Interviewer: The target is the ribonuclease P protein component from Helicobacter: MDMLKTKAEFDFIYKKGFYRHSKEFVLYVYRDKILDSTSKLGLKLGLSVSKKVGNAVKRNLIKRRIKALFQEFEKTLSLIGCRIVFVAKEGVYLLSFQDLRKNILDCLSFVLHKLGGQKI

The starting minibinder is: MNIDDDEFKEAMQMKRELVLELAESGKISPETTKKMLYYFNKMLNSPPDSDDYDFYQELFQELLEEVDD

Computed backbone of the complex, before any changes:
């Protein structure tokens, strides 16, 4: 799993990604087309956690929790060739870790079903 | 519903500009351009957590992926 770093990398996903809303966050999901065996196919994750969400301590805690969850999901789901932006909303830090995990997994399952259905 | 998020508004603007750029460059036909803008406007006029938004986003995304890249 690699982290997105540049504005251009985020803007690509905002522009071309599939949007999914939750009460506490938003996901944008882009899946690269797998054209050959030379493709670099790890999950690429971007985190958008504005100052409106909380102070620096709270923002760092959320970033760590989200990184840990997406590292788990990369192992347990087919996120090969995915580029994802997670956008935190106010109140995201009030969720328990298990509720956050469940809500993200529900959004991912929805989006992957929509994108996966296109291959069939 | 959080339809007023700044990131969402900017992302929607970028999607609109992408369609117009594809049309201007000739990468999509006038017919495809009309379809993509129609689906985009339906998304814009629907709550982001609604079934209508999900339906029109899927149609928009299918056309975007066919342009390809």
């Amino acid at each position: 799993m690699d982290m997105l770093k540049t504005k251009a990398e985020f803007d690509f996903i905002y522009k071309k990604g599939f949007y999914r809303h939750s009460k506490e966050f938003v996901l944008y999901v882009y899946r690269d087309k797998i054209l050959d065996s030379t493709s670099k196919l790890g999950l690429k994750l971007g985190l958008s956690v504005s100052k409106k969400v909380g102070n620096a301590v709270k923002r760092n805690l959320i970033k760590r929790r989200i990184k840990a969850l997406f590292q788990e999901f990369e192992k347990t789901l087919s996120l090969i060739g995915c580029r994802i932006v997670f956008v935190a909303k106010e109140g995201v830090y009030l969720l328990s870790f298990q509720d956050l995990r469940k809500n993200i997994l529900d959004c991912l399952s929805f989006v992957l079903h929509k994108l996966g259905g296109q291959k069939i | 519903m959080n339809i007023d998020d700044d990131e969402f508004k900017e992302a929607m603007q970028m999607k609109r500009e992408l369609v117009l750029e594809l049309a201007e460059s000739g990468k999509i036909s006038p017919e495809t351009t009309k379809k993509m803008l129609y689906y985009f406007n339906k998304m814009l006029n629907s709550p982001p957590d609604s079934d209508d938004y999900d339906f029109y986003q899927e149609l928009f995304q299918e056309l975007l992926e066919e342009v390809d890249d």

Designer: Every structure and change in binding here is computed, not measured.

Interviewer: The binder's Phe60, in helix 3, has no steady target contact. Does Phe60Leu improve predicted binding?

Designer: No, it is predicted to bind worse, so the starting design remains the incumbent, our best so far. No reliable pose emerges, and contacts don't explain the loss.

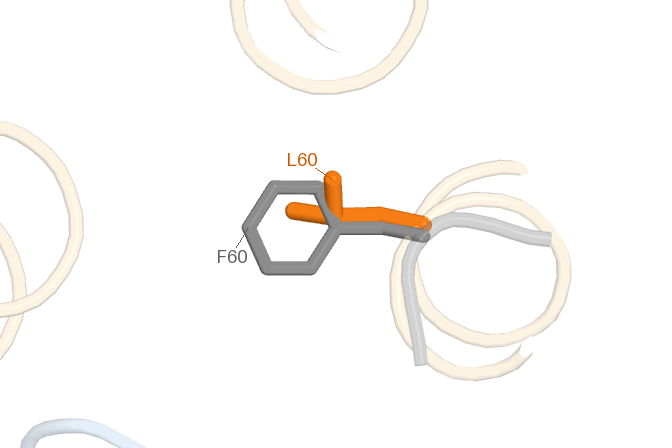
Phe60Leu, with the old side chain gray and the new orange; target residues, otherwise blue, are too distant to appear. Here and below, any dashes link polar atoms that lie close in one sampled model; the discussion ignores those that don't recur across predictions.

Interviewer: In binder helix 1, Phe8 rests against target Tyr19, and Met14 against target Asp11, Tyr14 and Lys15. Is Phe8Met with Met14Lys predicted to strengthen or weaken binding?

Designer: To weaken it greatly. The variant cannot be placed confidently, and neither substitution can be blamed alone.

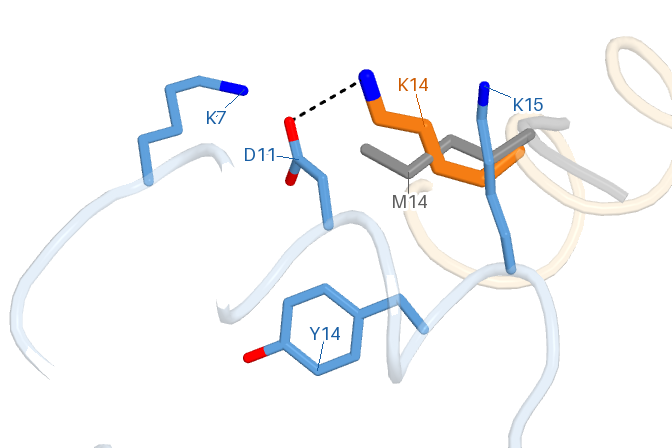
Met14Lys beside target Lys7, Asp11, Tyr14 and Lys15.

Interviewer: Binder Leu18 touches target Lys16. Does Leu18Ala do anything to binding at all?

Designer: Yes, it sharply weakens predicted binding, leaving the pose uncertain. Alanine may be too short to cover that lysine's hydrocarbon stem.

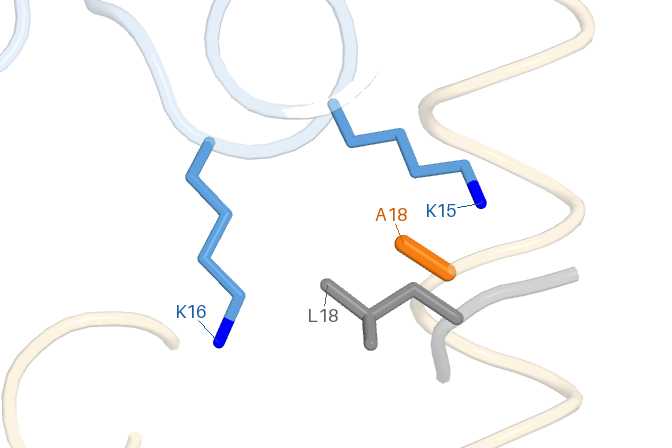
Leu18Ala beside target Lys15 and Lys16.

Interviewer: Binder Ala11 sits against target Tyr14 and Tyr28, while binder Gln61 touches target Phe18 and hydrogen-bonds to the target's Lys16 backbone. Is Ala11Leu with Gln61His likely to reinforce the interaction?

Designer: No, it likely undermines it severely. Without a dependable pose, the cause is unclear.

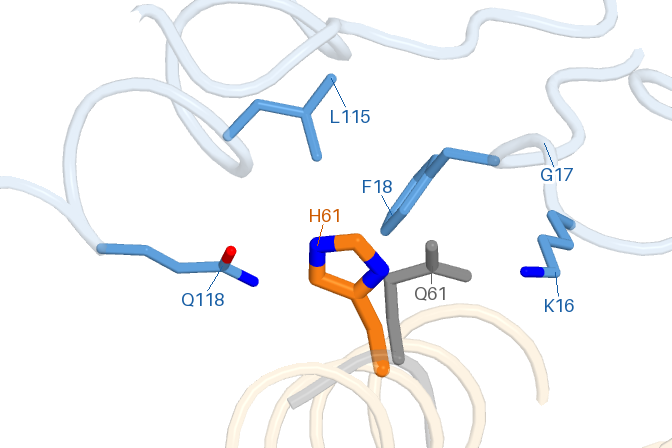
Gln61His laid onto the earlier design's pose, near target Lys16, Phe18, Leu115 and Gln118.

Interviewer: Binder Tyr53, in helix 3, leans on target Tyr19. What is the net effect of Tyr53Glu?

Designer: A predicted gain in binding, making this the incumbent. Glutamate touches and hydrogen-bonds to both target Tyr19 and His21, so its carboxylate probably suits their polar ring groups. Elsewhere, packing shifts, reaching target Val26 and leaving target Val87.

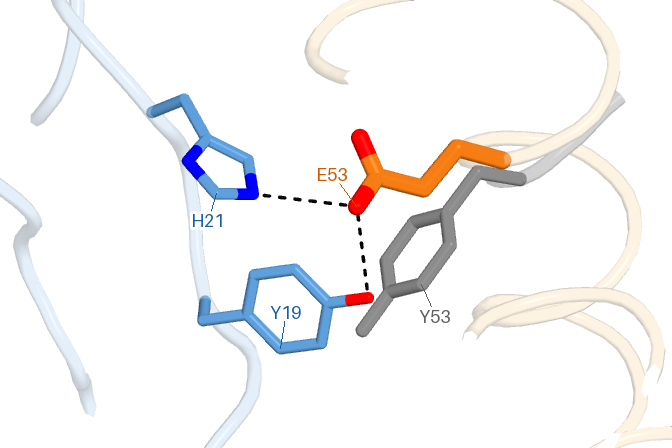
Tyr53Glu beside target Tyr19 and His21.

Interviewer: Binder Asp49, in a loop, now forms a salt bridge with target Arg20 and touches target His21; binder Gln61 keeps its earlier contacts. Is the binder worse after Asp49Asn with Gln61His?

Designer: No, it is predicted to bind far better, and both carry forward. The asparagine lies against target Arg20 and His21, hydrogen-bonding to the latter's backbone. The histidine trades its predecessor's hydrogen bond for contact with target Phe18, Leu115 and Gln118. Either the new backbone bond or a ring covering that largely nonpolar patch could explain the gain.

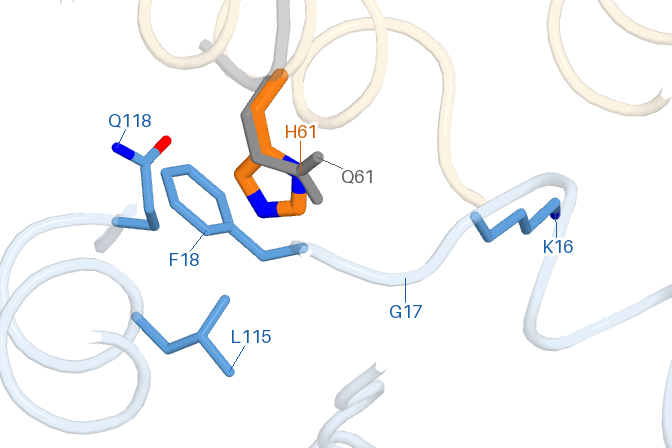
Gln61His beside target Lys16, Phe18, Leu115 and Gln118.

Interviewer: Binder Pro48 touches target His21, and binder Glu65 has no steady partner. Does Pro48Asp with Glu65Lys improve binding?

Designer: No, predicted binding stays about the same, and the incumbent stands. Aspartate keeps the histidine contact and lysine stays free, suggesting tolerant positions, though some contacts elsewhere disappear.

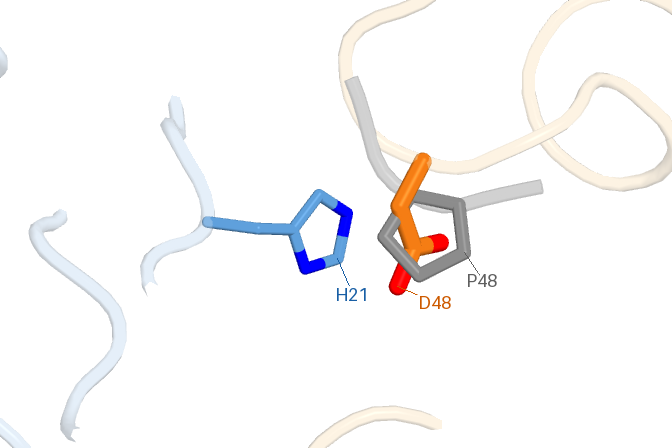
Pro48Asp beside target His21.

Interviewer: Binder Gln57 lies against target Phe18 and Tyr19, hydrogen-bonding to the latter's backbone. Should Gln57Leu, with Glu65Ser at that unengaged position, strengthen or weaken binding?

Designer: It is predicted to weaken it. Leucine keeps the aromatic contacts, while serine only grazes target Lys33. Losing the hydrogen bond, which leucine's side chain cannot make, is a plausible cause.

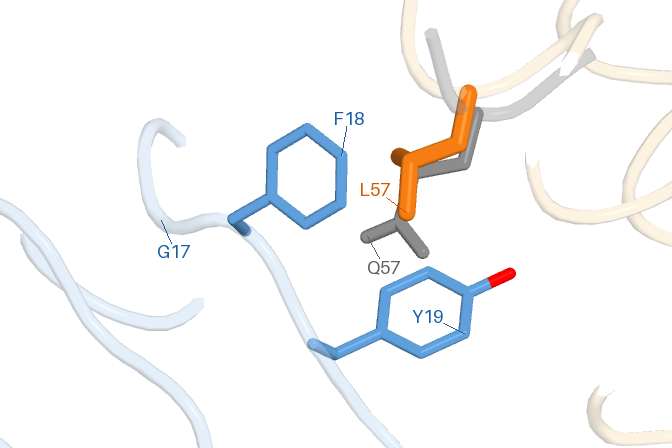
Gln57Leu beside target Gly17, Phe18 and Tyr19.

Interviewer: Binder Leu18 touches target Lys15 and Lys16, and binder Glu53 hydrogen-bonds to target Tyr19 and His21. Does Leu18His with Glu53Asp affect binding at all?

Designer: Yes, modelled binding weakens. Histidine still meets both lysines, but aspartate loses the bond to target His21. Its shorter reach may matter, though the pairing leaves that open.

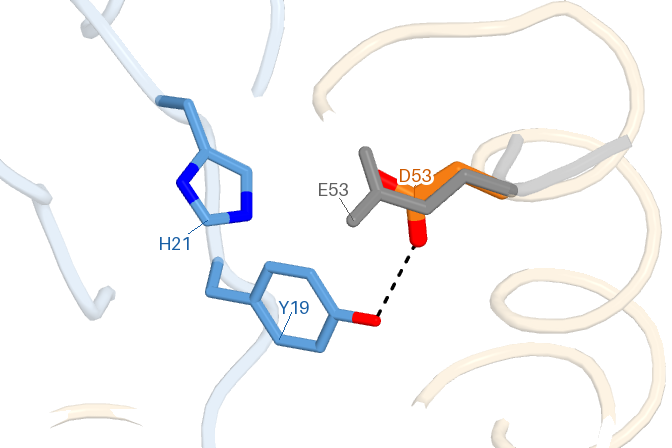
Glu53Asp beside target Tyr19 and His21.

Interviewer: Binder Phe8 nestles among target Tyr19, His21 and Val26, and binder Asp68 forms a salt bridge with target Lys16. Is Phe8Tyr with Asp68Thr likely to reinforce the interaction?

Designer: No, it is expected to undermine it badly. Tyrosine loses target Val26, and threonine merely brushes target Lys16 and Lys33. Binder Glu21 also loses its salt bridge to target Lys15. Both the added ring hydroxyl and the lost charge pairs could contribute.

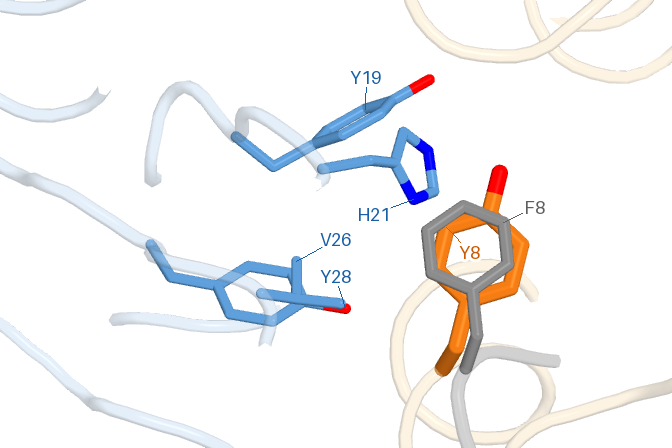
Phe8Tyr beside target Tyr19, His21, Val26 and Tyr28.

Interviewer: Binder Lys15 hydrogen-bonds to the backbone of target Tyr14, Lys15 and Gly17. What is the net effect of Lys15Asp?

Designer: A large predicted loss, with no trustworthy pose. Lysine probably donates hydrogen bonds to carbonyls at the end of a target helix, which a short, negative aspartate cannot do.

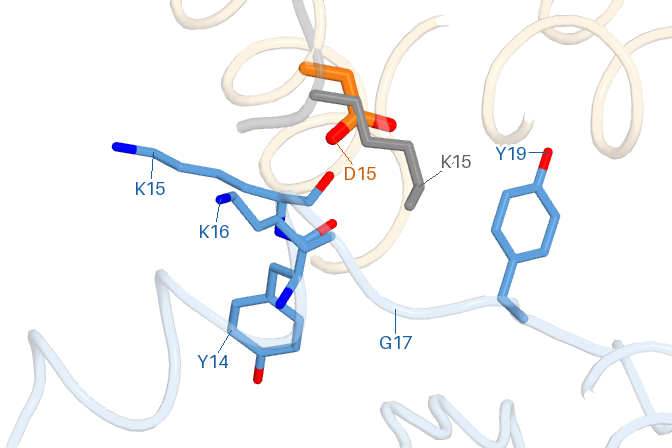
Lys15Asp beside target Tyr14, Lys15, Gly17 and Tyr19.

Interviewer: Binder Gln57 bonds to the target's Tyr19 backbone, while binder Glu62 has no lasting contact. Is the binder worse after Gln57Phe with Glu62Ser?

Designer: Yes, it is predicted to bind far worse, and its placement is uncertain. Phenylalanine cannot supply that bond and may crowd the site, though its effect isn't isolated.

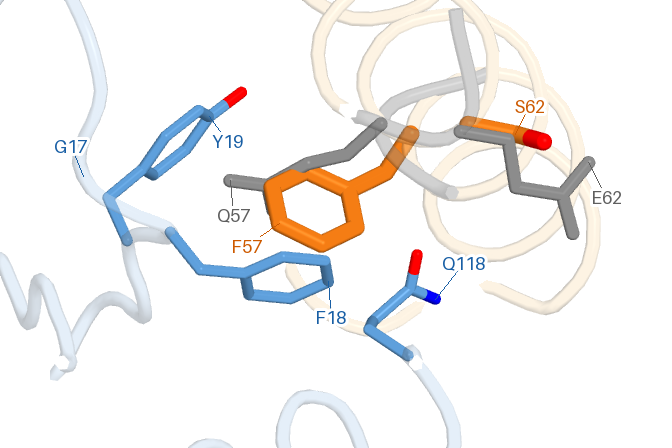
Gln57Phe and Glu62Ser laid onto the earlier design's pose, near target Gly17, Phe18, Tyr19 and Gln118.

Interviewer: Binder Asn49 bonds to the target's His21 backbone; binder Glu58 touches target Phe18 and forms a salt bridge with target Lys114. Does Asn49Tyr with Glu58Ile improve binding?

Designer: No, predicted binding falls. Tyrosine leaves target Arg20 and moves the backbone bond to target Ser22. Isoleucine preserves packing but forfeits the salt bridge. Either change could be responsible.

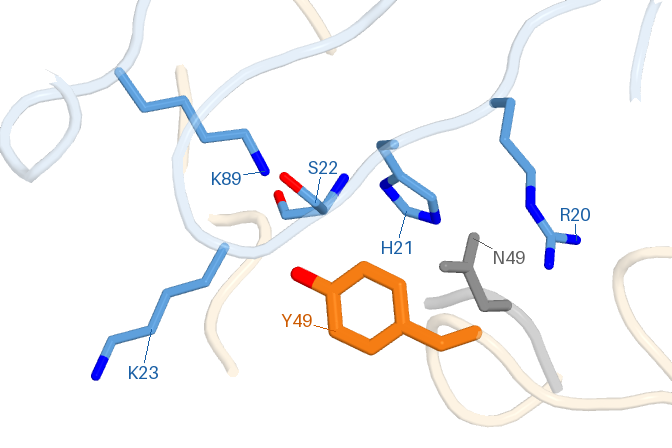
Asn49Tyr beside target Arg20, His21, Ser22, Lys23 and Lys89.

Interviewer: Binder Asn49 also rests on target Arg20 and His21, and binder Asp68 pairs with target Lys16. Should Asn49Ser with Asp68Leu strengthen or weaken binding?

Designer: The prediction is weaker binding. Serine keeps the backbone bond without the packing, while leucine touches the lysine without a salt bridge. Together they suggest that fit and charge may both count.

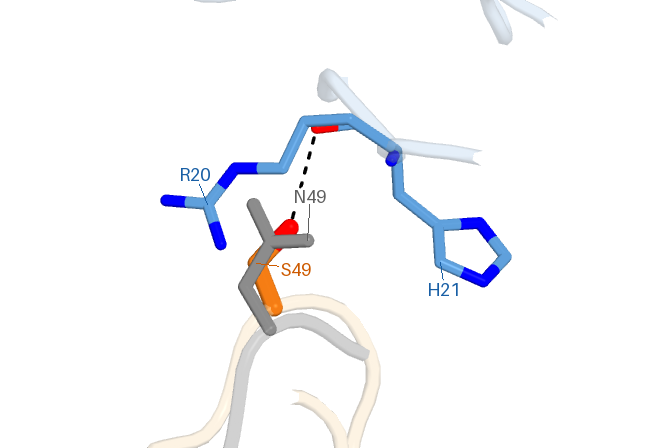
Asn49Ser beside target Arg20 and His21.

Interviewer: Binder Asp4, in the opening loop, has no steady contact, and binder Met14 touches target Asp11, Tyr14 and Lys15. Does Asp4Lys with Met14Lys do anything?

Designer: Yes, it strengthens predicted binding and becomes the incumbent. Binder Lys14 keeps the packing and adds a salt bridge to target Asp11, despite the like charge of target Lys7 nearby. Binder Lys4 and Ile3 reach target His21, and the isoleucine's backbone bonds to target Lys89. Either site may help; Met14Lys fared badly earlier alongside Phe8Met, so context seems important.

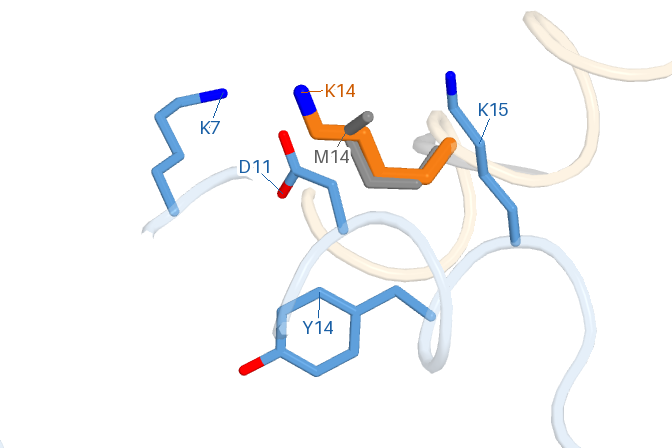
Met14Lys beside target Lys7, Asp11, Tyr14 and Lys15.

Interviewer: Binder Leu18 still lies across target Lys15 and Lys16. Is Leu18Arg likely to reinforce the interaction?

Designer: No, it is predicted to leave it about as is, so leucine stays. Arginine touches target Lys15 but puts positive charge near target Lys16. Its long stem may provide packing that alanine cannot.

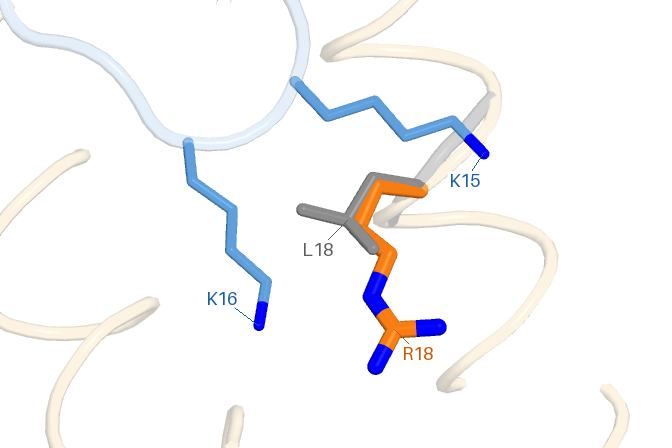
Leu18Arg beside target Lys15 and Lys16.

Interviewer: Binder Phe8 now touches target Tyr19 and His21, and binder Ala11 meets target Tyr14 and Tyr28. What is the net effect of Phe8Met with Ala11Leu?

Designer: Essentially none on predicted binding, so neither is kept. Methionine adds target Val26 and leucine adds target Val87, perhaps offset by binder Ile3 losing its contacts. Both appeared in much poorer variants earlier, yet seem tolerated here.

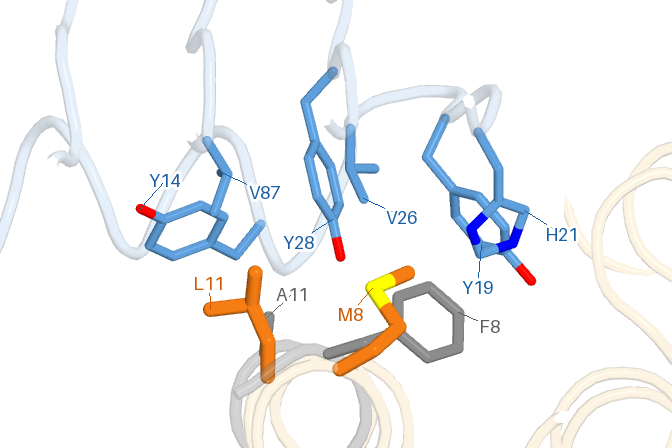
Phe8Met and Ala11Leu beside target Tyr14, Tyr19, His21, Val26, Tyr28 and Val87.

Interviewer: Binder Ala11 has those same tyrosine neighbors, and binder Gln57 holds target Phe18 and Tyr19. Is the binder worse after Ala11Leu with Gln57Asn?

Designer: Yes, it is predicted to bind worse. Leucine exchanges target Tyr28 for Val87, while asparagine retains the packing and backbone bond. The contacts don't clearly explain the loss.

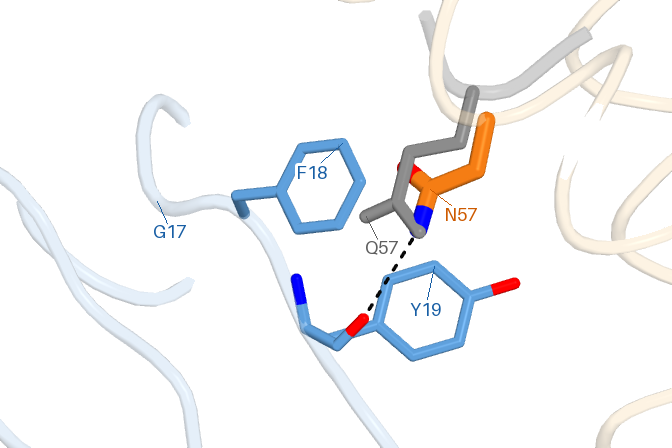
Gln57Asn beside target Gly17, Phe18 and Tyr19.

Interviewer: Which design is best overall?

Designer: The incumbent carrying Asp4Lys, Met14Lys, Asp49Asn, Tyr53Glu and Gln61His. It has a confidently modelled interface and is predicted to bind far better than the start: MNIKDDEFKEAMQKKRELVLELAESGKISPETTKKMLYYFNKMLNSPPNSDDEDFYQELFHELLEEVDD

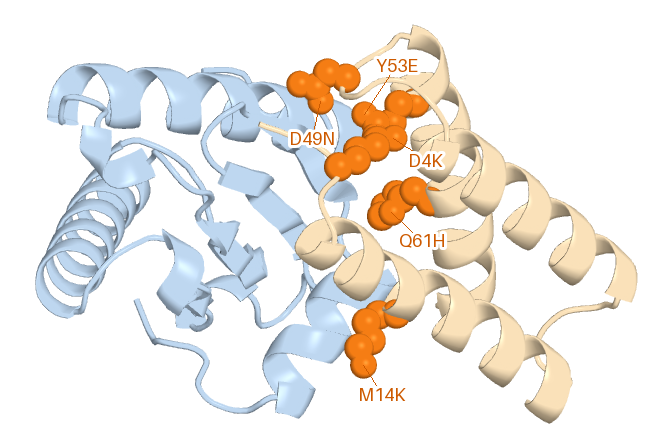
The final complex, with the target pale blue, the binder pale orange and substituted side chains as orange spheres.

Interviewer: What does this target want from a binder?

Designer: The predictions favor packing combined with hydrogen bonds along the target's Phe18 to His21 strand. On the binder, that means Asn49 and Gln57 bonding to backbone, Glu53 reaching both polar rings, His61 covering target Phe18 and Leu115, and nonpolar side chains at 8 and 11.

Around that center, they favor binder Lys15 at the target helix's end, a long side chain at 18, and complementary charges: binder Lys14, which arrived together with Lys4, facing target Asp11, and binder Asp54, Glu58 and Asp68 facing target Arg20, Lys114 and Lys16, respectively.

They disfavor aspartate at binder position 15, alanine at 18 and leucine at 60. On the less certain evidence of paired substitutions, they also discourage replacing binder Asn49 or Gln57, shortening Glu53, adding a hydroxyl to Phe8, or removing the acids at 58 and 68.